# Mutations in a minibinder against coronafacic acid synthetase

The binder covered a largely nonpolar surface of coronafacic acid synthetase from Streptosporangiales: an exposed, leucine-rich strand and the helices and loops on either side. All structures and binding outcomes described here were computed, and none was measured.

Target sequence: MRDDADRGGTTTGRDEAKTTRVAGEGLASTADLGAARRSRASFYADPAAWLVVDAIERALDGAGERVLAARAETGVLAVSAHATRHTMRSIARQAAAGRVSPLRFAGASPGSLAGLPCIVLGLRGPSLLLGMAPETARTAALAVVSNWLATRQCRYVAVAEHTVAGTVHTVRGRILGARETLVPSPGGL

Starting minibinder, 67 residues: DDPDIVKAYHMFINDRSKERVEKRADQLIKVFEDNDYSLVDRYDFYETFKGIFLPIIVFKLKFLKDQ

Modelled complex:
Amino acid sequence: MRDDADRGGTTTGRDEAKTTRVAGEGLASTADLGAARRSRASFYADPAAWLVVDAIERALDGAGERVLAARAETGVLAVSAHATRHTMRSIARQAAAGRVSPLRFAGASPGSLAGLPCIVLGLRGPSLLLGMAPETARTAALAVVSNWLATRQCRYVAVAEHTVAGTVHTVRGRILGARETLVPSPGGL
Amino acid sequence: DDPDIVKAYHMFINDRSKERVEKRADQLIKVFEDNDYSLVDRYDFYETFKGIFLPIIVFKLKFLKDQ
Repeated sequence: MRDDADRGGTTTGRDEAKTTRVAGEGLASTADLGAARRSRASFYADPAAWLVVDAIERALDGAGERVLAARAETGVLAVSAHATRHTMRSIARQAAAGRVSPLRFAGASPGSLAGLPCIVLGLRGPSLLLGMAPETARTAALAVVSNWLATRQCRYVAVAEHTVAGTVHTVRGRILGARETLVPSPGGL
Repeated sequence: DDPDIVKAYHMFINDRSKERVEKRADQLIKVFEDNDYSLVDRYDFYETFKGIFLPIIVFKLKFLKDQ
């Protein structure tokens, strides 16, 4: 919010908190969430988590080799009010049929939307899910990203925003970093 | 009555000790509190899934500011 990059040629006294820059973007969408599932035998995850993996993978590809070489220094922030509701509904149907299957799978945990990309894509930074709609999460999401970058918990953050419109699920992935790690200051003009 | 309450957040932290997980959690709580969220409850689960350490922390937060 104080990211007013107006520099009159002086850097003193201003909190020049590093602005984030988008290094890459990716989009994944499906009208049939159940079809997003990849493997059931090795790691059981909600299909929304797989959609997040797809979007982040595409964003990483778009960000280029410098970012791809820094997977170990890349965190994941997922934003989804829907989260693992698909898996939760499946468990609820099983319970109603007299089969008790509480949330004992890590894949039913909403955090798995951020965790699965870490496992599958080799991203070793911090991970978090904000159980909020993207439009209401903007301020909190930016605060988390800014903190992770400023405290050097990671060099990049893959941010995935999951939205639902009817049966259509969309994840918008972006790779964010501090301006000095991605591009020489764009305001170097 | 839930417009300002119940944001459950999960965090996978698998590259560090429980001590490191606690430090990350403390930093996150501070970030949320600095942005007008109050921590109502916290639930910690440490599970192993297929040999992978999966720390799960759920933060229940309440947004304190009215518009």

In the starting model, the binder's first strand ran along target Ser127 to Met132. Its helix laid Leu28, Val31 and Phe32 against a patch that included target Leu128, Leu130 and Val144, while its second strand placed Tyr37 on target Ala140 and Phe49 on target Phe43 and Ala106. Each mutant was made from, and compared with, the best design so far, called the incumbent.

## F32N

When F32N was introduced into the incumbent, predicted binding declined sharply. Phe32 of the binder helix had rested on target Leu130 and Val144, and with asparagine the binder could not be placed reliably. A small polar amide was probably a poor substitute for a ring covering two aliphatic side chains.

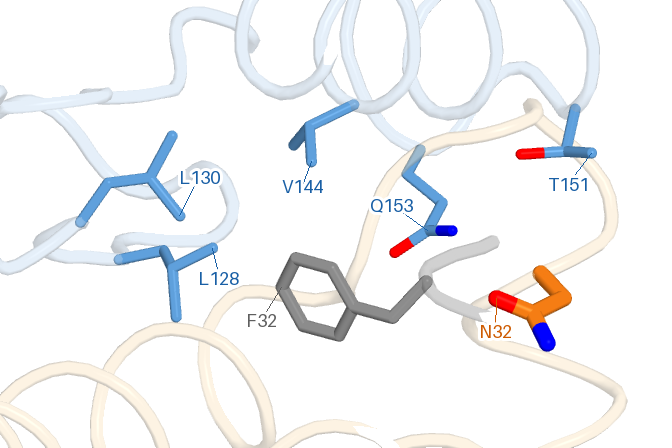
F32N overlaid on the earlier pose, with the old side chain gray, the new one orange, and target residues including Leu130 and Val144 blue. These views use one predicted model apiece and draw its polar contacts as dashes; some don't hold up in repeat predictions, and the text doesn't count them.

## H10W

The predicted consequence of H10W was weakened binding. In the first strand, binder His10 had contacted target Pro110 and shared a backbone hydrogen bond with target Leu129. Tryptophan exchanged both for contact with target Leu128, and binder Val31 lost target Val144. The bulky indole may have disturbed the pairing of the strands.

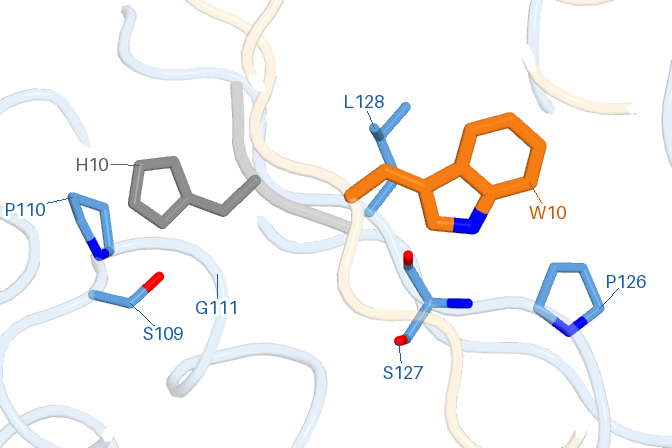
H10W near target Pro110, Ser127 and Leu128.

## A8E

The A8E mutant was expected to bind far less avidly than the incumbent. Ala8, in the binder's first strand, had only grazed target Leu129 and Gly131, yet glutamate left no dependable binding mode. A long, charged side chain may have been hard to accommodate so close to the target strand.

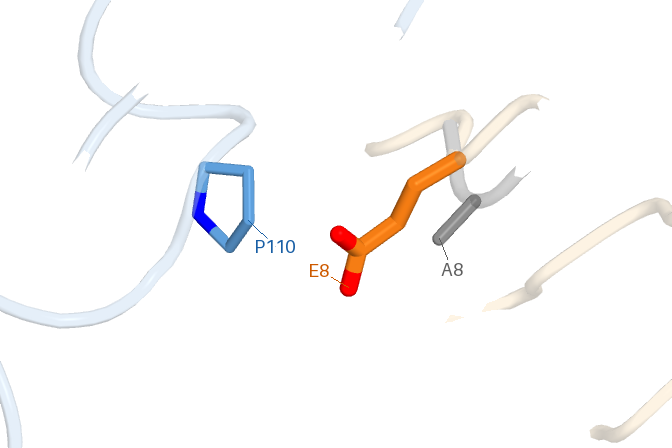
A8E with target Pro110.

## R24Q

R24Q was computed to be a probable wash. Arg24 of the binder helix had lain against target Pro126 and hydrogen-bonded to target Gln153. Glutamine kept no lasting contact, and binder Leu28 lost target Val144, so these interactions seemed dispensable in this pose. The mutation was not kept.

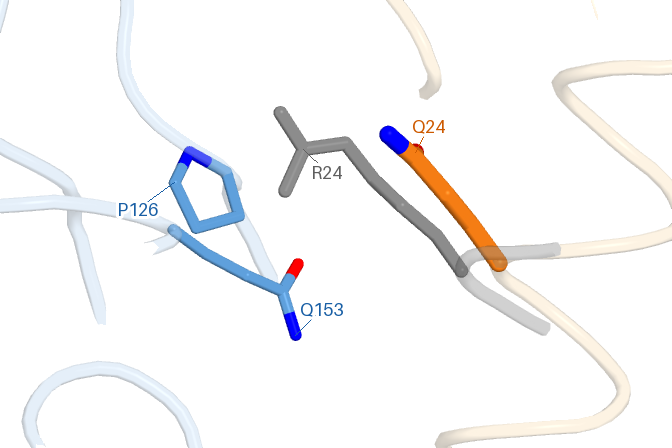
R24Q with target Pro126 and Gln153.

## D15Q/R24K/F32V

For D15Q/R24K/F32V, the model expected binding to fall steeply. Binder Asp15, in a loop, had no stable partner, whereas Arg24 had met target Pro126 and Gln153, and Phe32 target Leu130 and Val144. No trustworthy complex emerged. Loss of the ring was a reasonable suspect given F32N, but the three effects could not be separated.

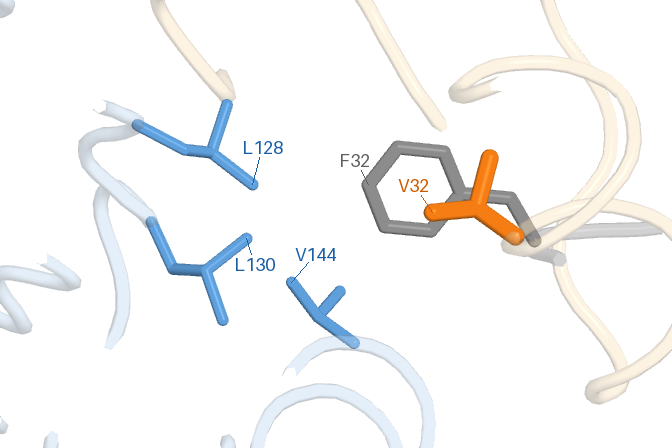
F32V with target Leu128, Leu130 and Val144.

## V31F

With V31F in place, the binder was predicted to bind much worse. Its Val31 had nestled among Ala143, Val144 and Asn147 on a target helix, and the mutant had no convincing placement. The space between the two helices probably could not hold a phenyl ring.

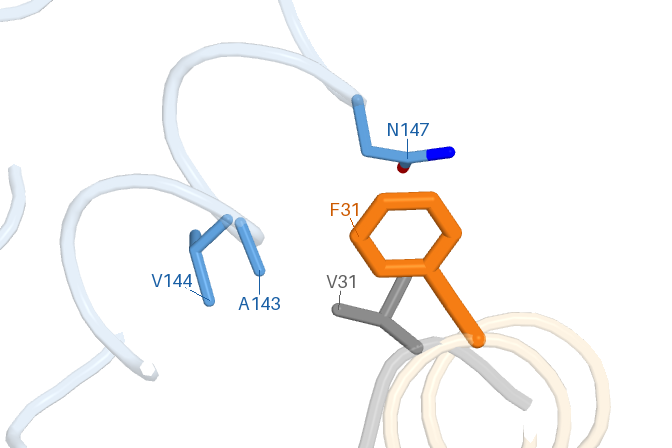
V31F with target Ala143, Val144 and Asn147.

## M11V

When M11V was introduced, predicted binding held steady. Binder Met11 had brushed target Ser127 and Leu128, while valine contacted target Gly111 and made a backbone hydrogen bond to Ser127. Although valine generally suits strands, the new contacts brought no clear benefit, and methionine stayed.

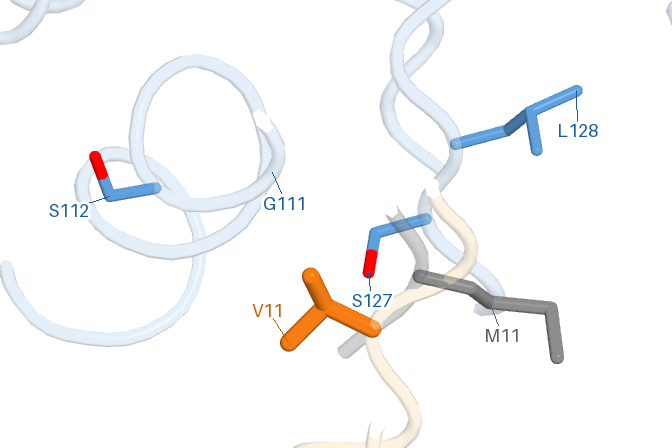
M11V near target Gly111, Ser127 and Leu128.

## D15K

The modelled consequence of D15K was weaker binding. Neither aspartate nor lysine in this binder loop touched the target consistently, so contacts did not explain the result. Repulsion between the new positive charge and nearby target Arg124 was one possibility.

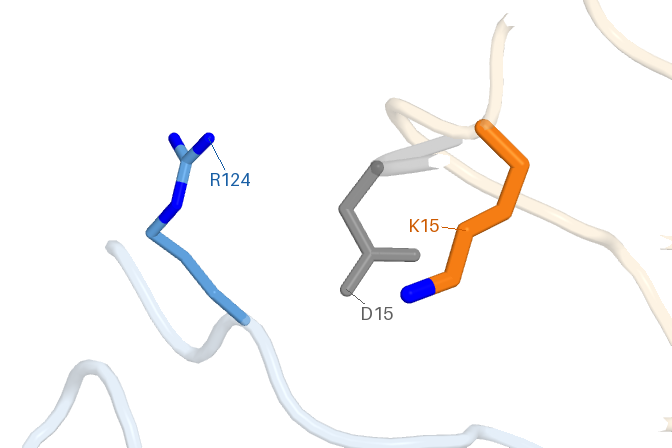
D15K with target Arg124.

## R24Y

The R24Y mutant was expected to bind much less tightly than the incumbent. Binder Arg24 had reached target Pro126 and Gln153, but tyrosine left the whole pose uncertain. Since glutamine had shed those contacts harmlessly, the rigid ring was a likelier cause than the missing arginine.

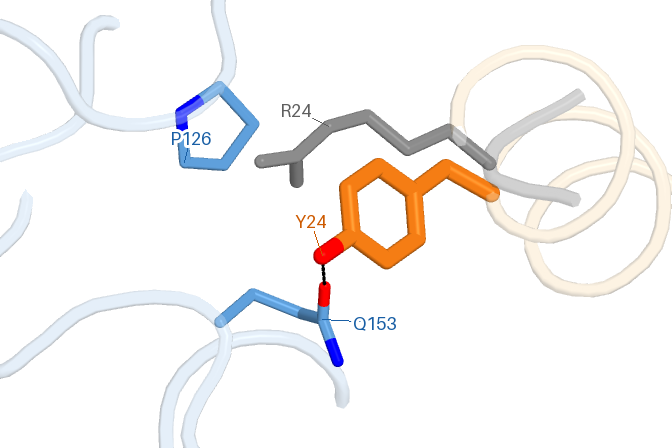
R24Y with target Pro126 and Gln153.

## H10L/M11S/F32A

H10L/M11S/F32A was computed to be a probable severe impairment. Binder His10 had engaged target Pro110 and Leu129, Met11 had skimmed the target strand, and Phe32 had covered target Leu130 and Val144. The mutant could not be positioned with confidence. Alanine presumably left the nonpolar patch uncovered, though the strand mutations may also have contributed.

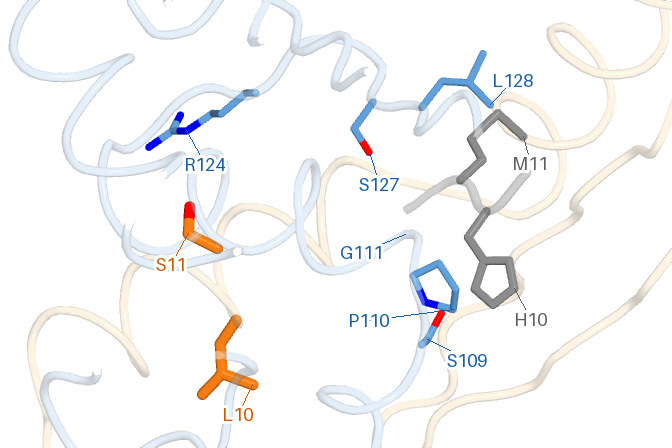
H10L and M11S overlaid on the earlier pose, near target Pro110, Ser127 and Leu128.

## L28F

For L28F, the model expected binding to rise, and this mutant became the incumbent. Leu28 of the binder helix had contacted target Leu128 and Val144. Phenylalanine kept Leu128, and the binder shifted. Binder Ala8 and Phe32 now also met Leu128, and binder Pro3 reached target Thr136. In exchange, binder Gln27 lost its hydrogen bond to target Gln153, Val31 left target Ala143, and Phe32 left target Leu130. The larger ring seemed to reorganize the nonpolar packing around Leu128, so the gain may have come from the new pose as a whole.

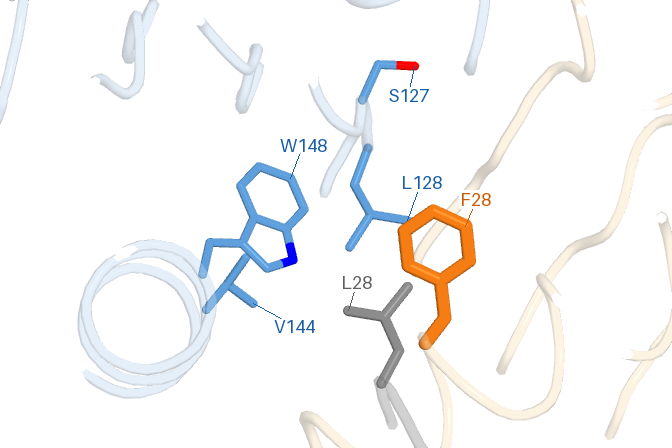
L28F near target Leu128, Val144 and Trp148.

## Y9F/F12H/L54I

With Y9F/F12H/L54I in place, the binder was predicted to bind better, and all three mutations were carried forward. In the shifted pose, binder Tyr9 had taken over the former role of His10, contacting target Pro110 and Leu129 and pairing with the Leu129 backbone. Phenylalanine preserved all of this without the hydroxyl, which may have suited the nonpolar surroundings.

Binder position 12 had no persistent contact before or after, and L54I, in the third strand, removed a faint touch on target Ala106. Elsewhere, binder Phe28 gained target Pro126. No single mutation could be credited.

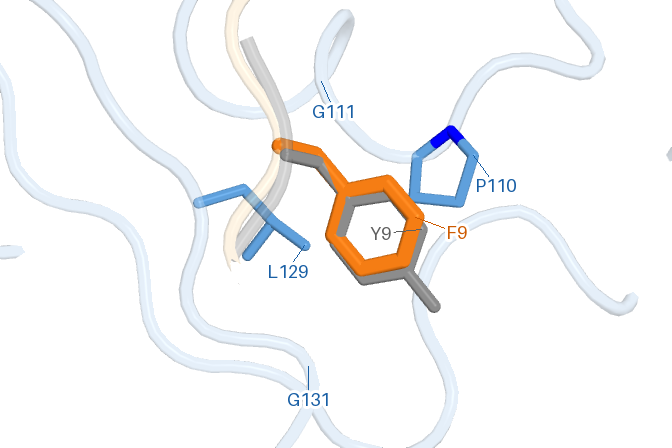
Y9F near target Pro110 and Leu129.

## T48L

When T48L was introduced into the new incumbent, predicted binding dropped sharply. Thr48, in the binder's second strand, had lightly touched target Ala106, and leucine found no regular partner. Binder Arg24 and Phe28 both lost target Pro126, suggesting a wider change in seating that the local contacts did not explain.

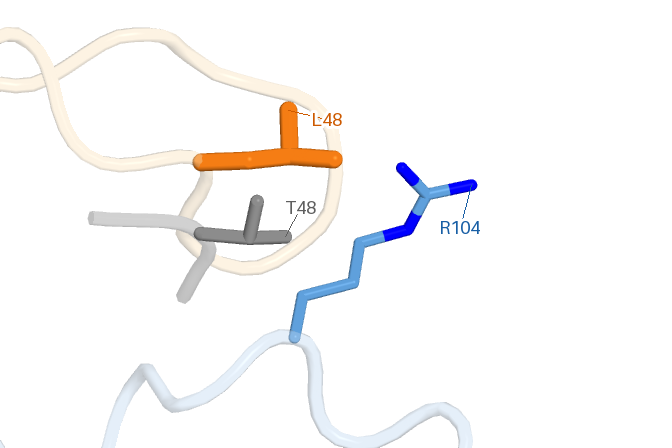
T48L with target Arg104.

## I13L/V31T/F49I

The predicted consequence of I13L/V31T/F49I was greatly weakened binding. In the first strand, binder Leu13 kept isoleucine's contact with target Ile119 and added Gly115. Binder Thr31 traded target Val144 for Ala143 and added a hydrogen bond to target Asn147. Binder Ile49 merely brushed target Ala106, where phenylalanine had covered target Phe43 and Ile119. The additions apparently failed to offset the lost nonpolar packing, though no one mutation was isolated.

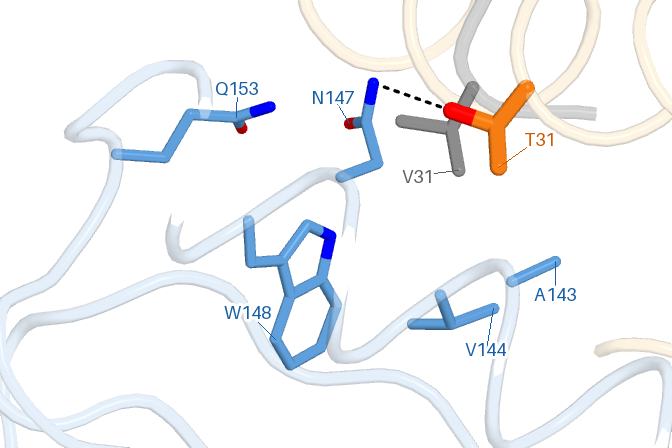
V31T near target Ala143, Val144 and Asn147.

## I13L/N14E/F49I

The I13L/N14E/F49I mutant was expected to bind far less avidly than the incumbent. Binder Ile13 had leaned on target Ile119, Asn14 had grazed target Arg124, and Phe49 had spanned target Phe43 and Ile119. Although glutamate could in principle pair with the arginine, no reliable pose resulted. Suspicion fell on I13L and F49I, both shared with the previous mutant.

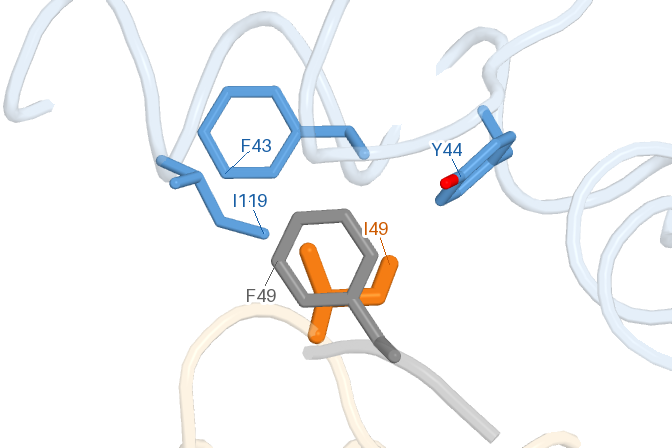
F49I with target Phe43, Tyr44 and Ile119.

## F49E

F49E was computed to be a probable major impairment. The ring of binder Phe49 had lain against target Phe43 and Ile119, whereas glutamate held no stable contact. This single mutation showed that the position mattered in the model, probably because a carboxylate prefers water to an aromatic and aliphatic surface.

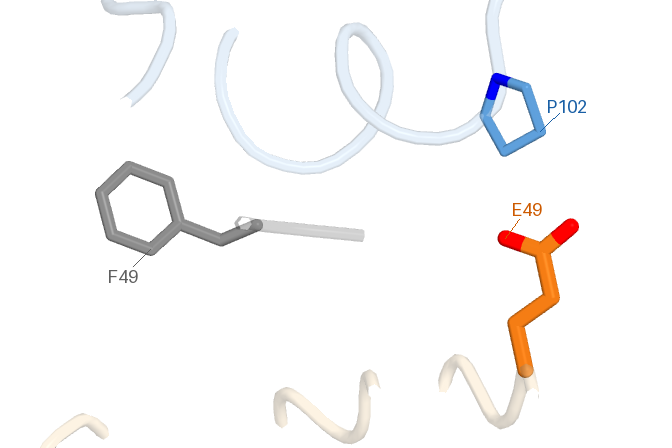
F49E with target Pro102, the old binder overlaid on the new pose.

## The final design

The best design overall was L28F/Y9F/F12H/L54I. It had a confidently modelled interface and was predicted to bind far better than the start.

Final sequence: DDPDIVKAFHMHINDRSKERVEKRADQFIKVFEDNDYSLVDRYDFYETFKGIFIPIIVFKLKFLKDQ

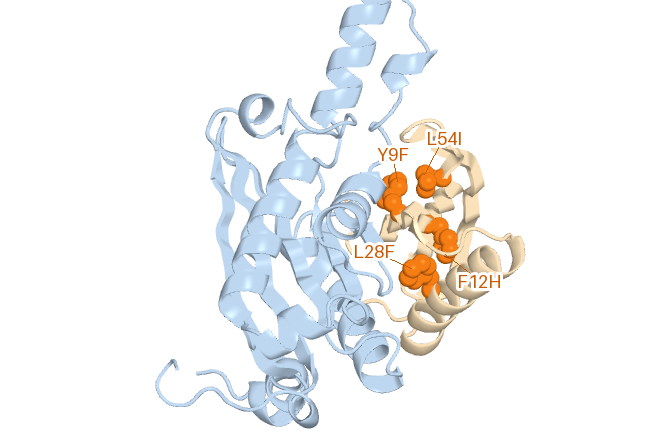
The final complex, with the target pale blue, the binder pale orange, and side chains that differ from the start as orange spheres.

## What the predictions favored

The predictions favored a binder strand paired with the target's exposed strand. Binder Lys7 and Phe9 made backbone hydrogen bonds to target Gly131 and Leu129, and His10 bonded to the backbone of target Ser127. Alongside, a small Ala8 sat on target Leu128, an aromatic Phe9 on target Pro110, and an aliphatic Ile13 on target Ile119.

On the binder helix, they favored phenylalanines at 28 and 32, together covering target Pro126, Leu128, Val144 and Trp148, with a compact valine at 31. On the second strand, they favored phenylalanine at 49 against target Phe43 and Ile119.

The clearest things to avoid were polar or charged replacements for the rings at binder positions 32 and 49, and leucine at 48. In the starting pose, glutamine at 24 and valine at 11 were tolerated, but the predictions disfavored bulky aromatics at 10, 24 and 31, glutamate at 8 and lysine at 15.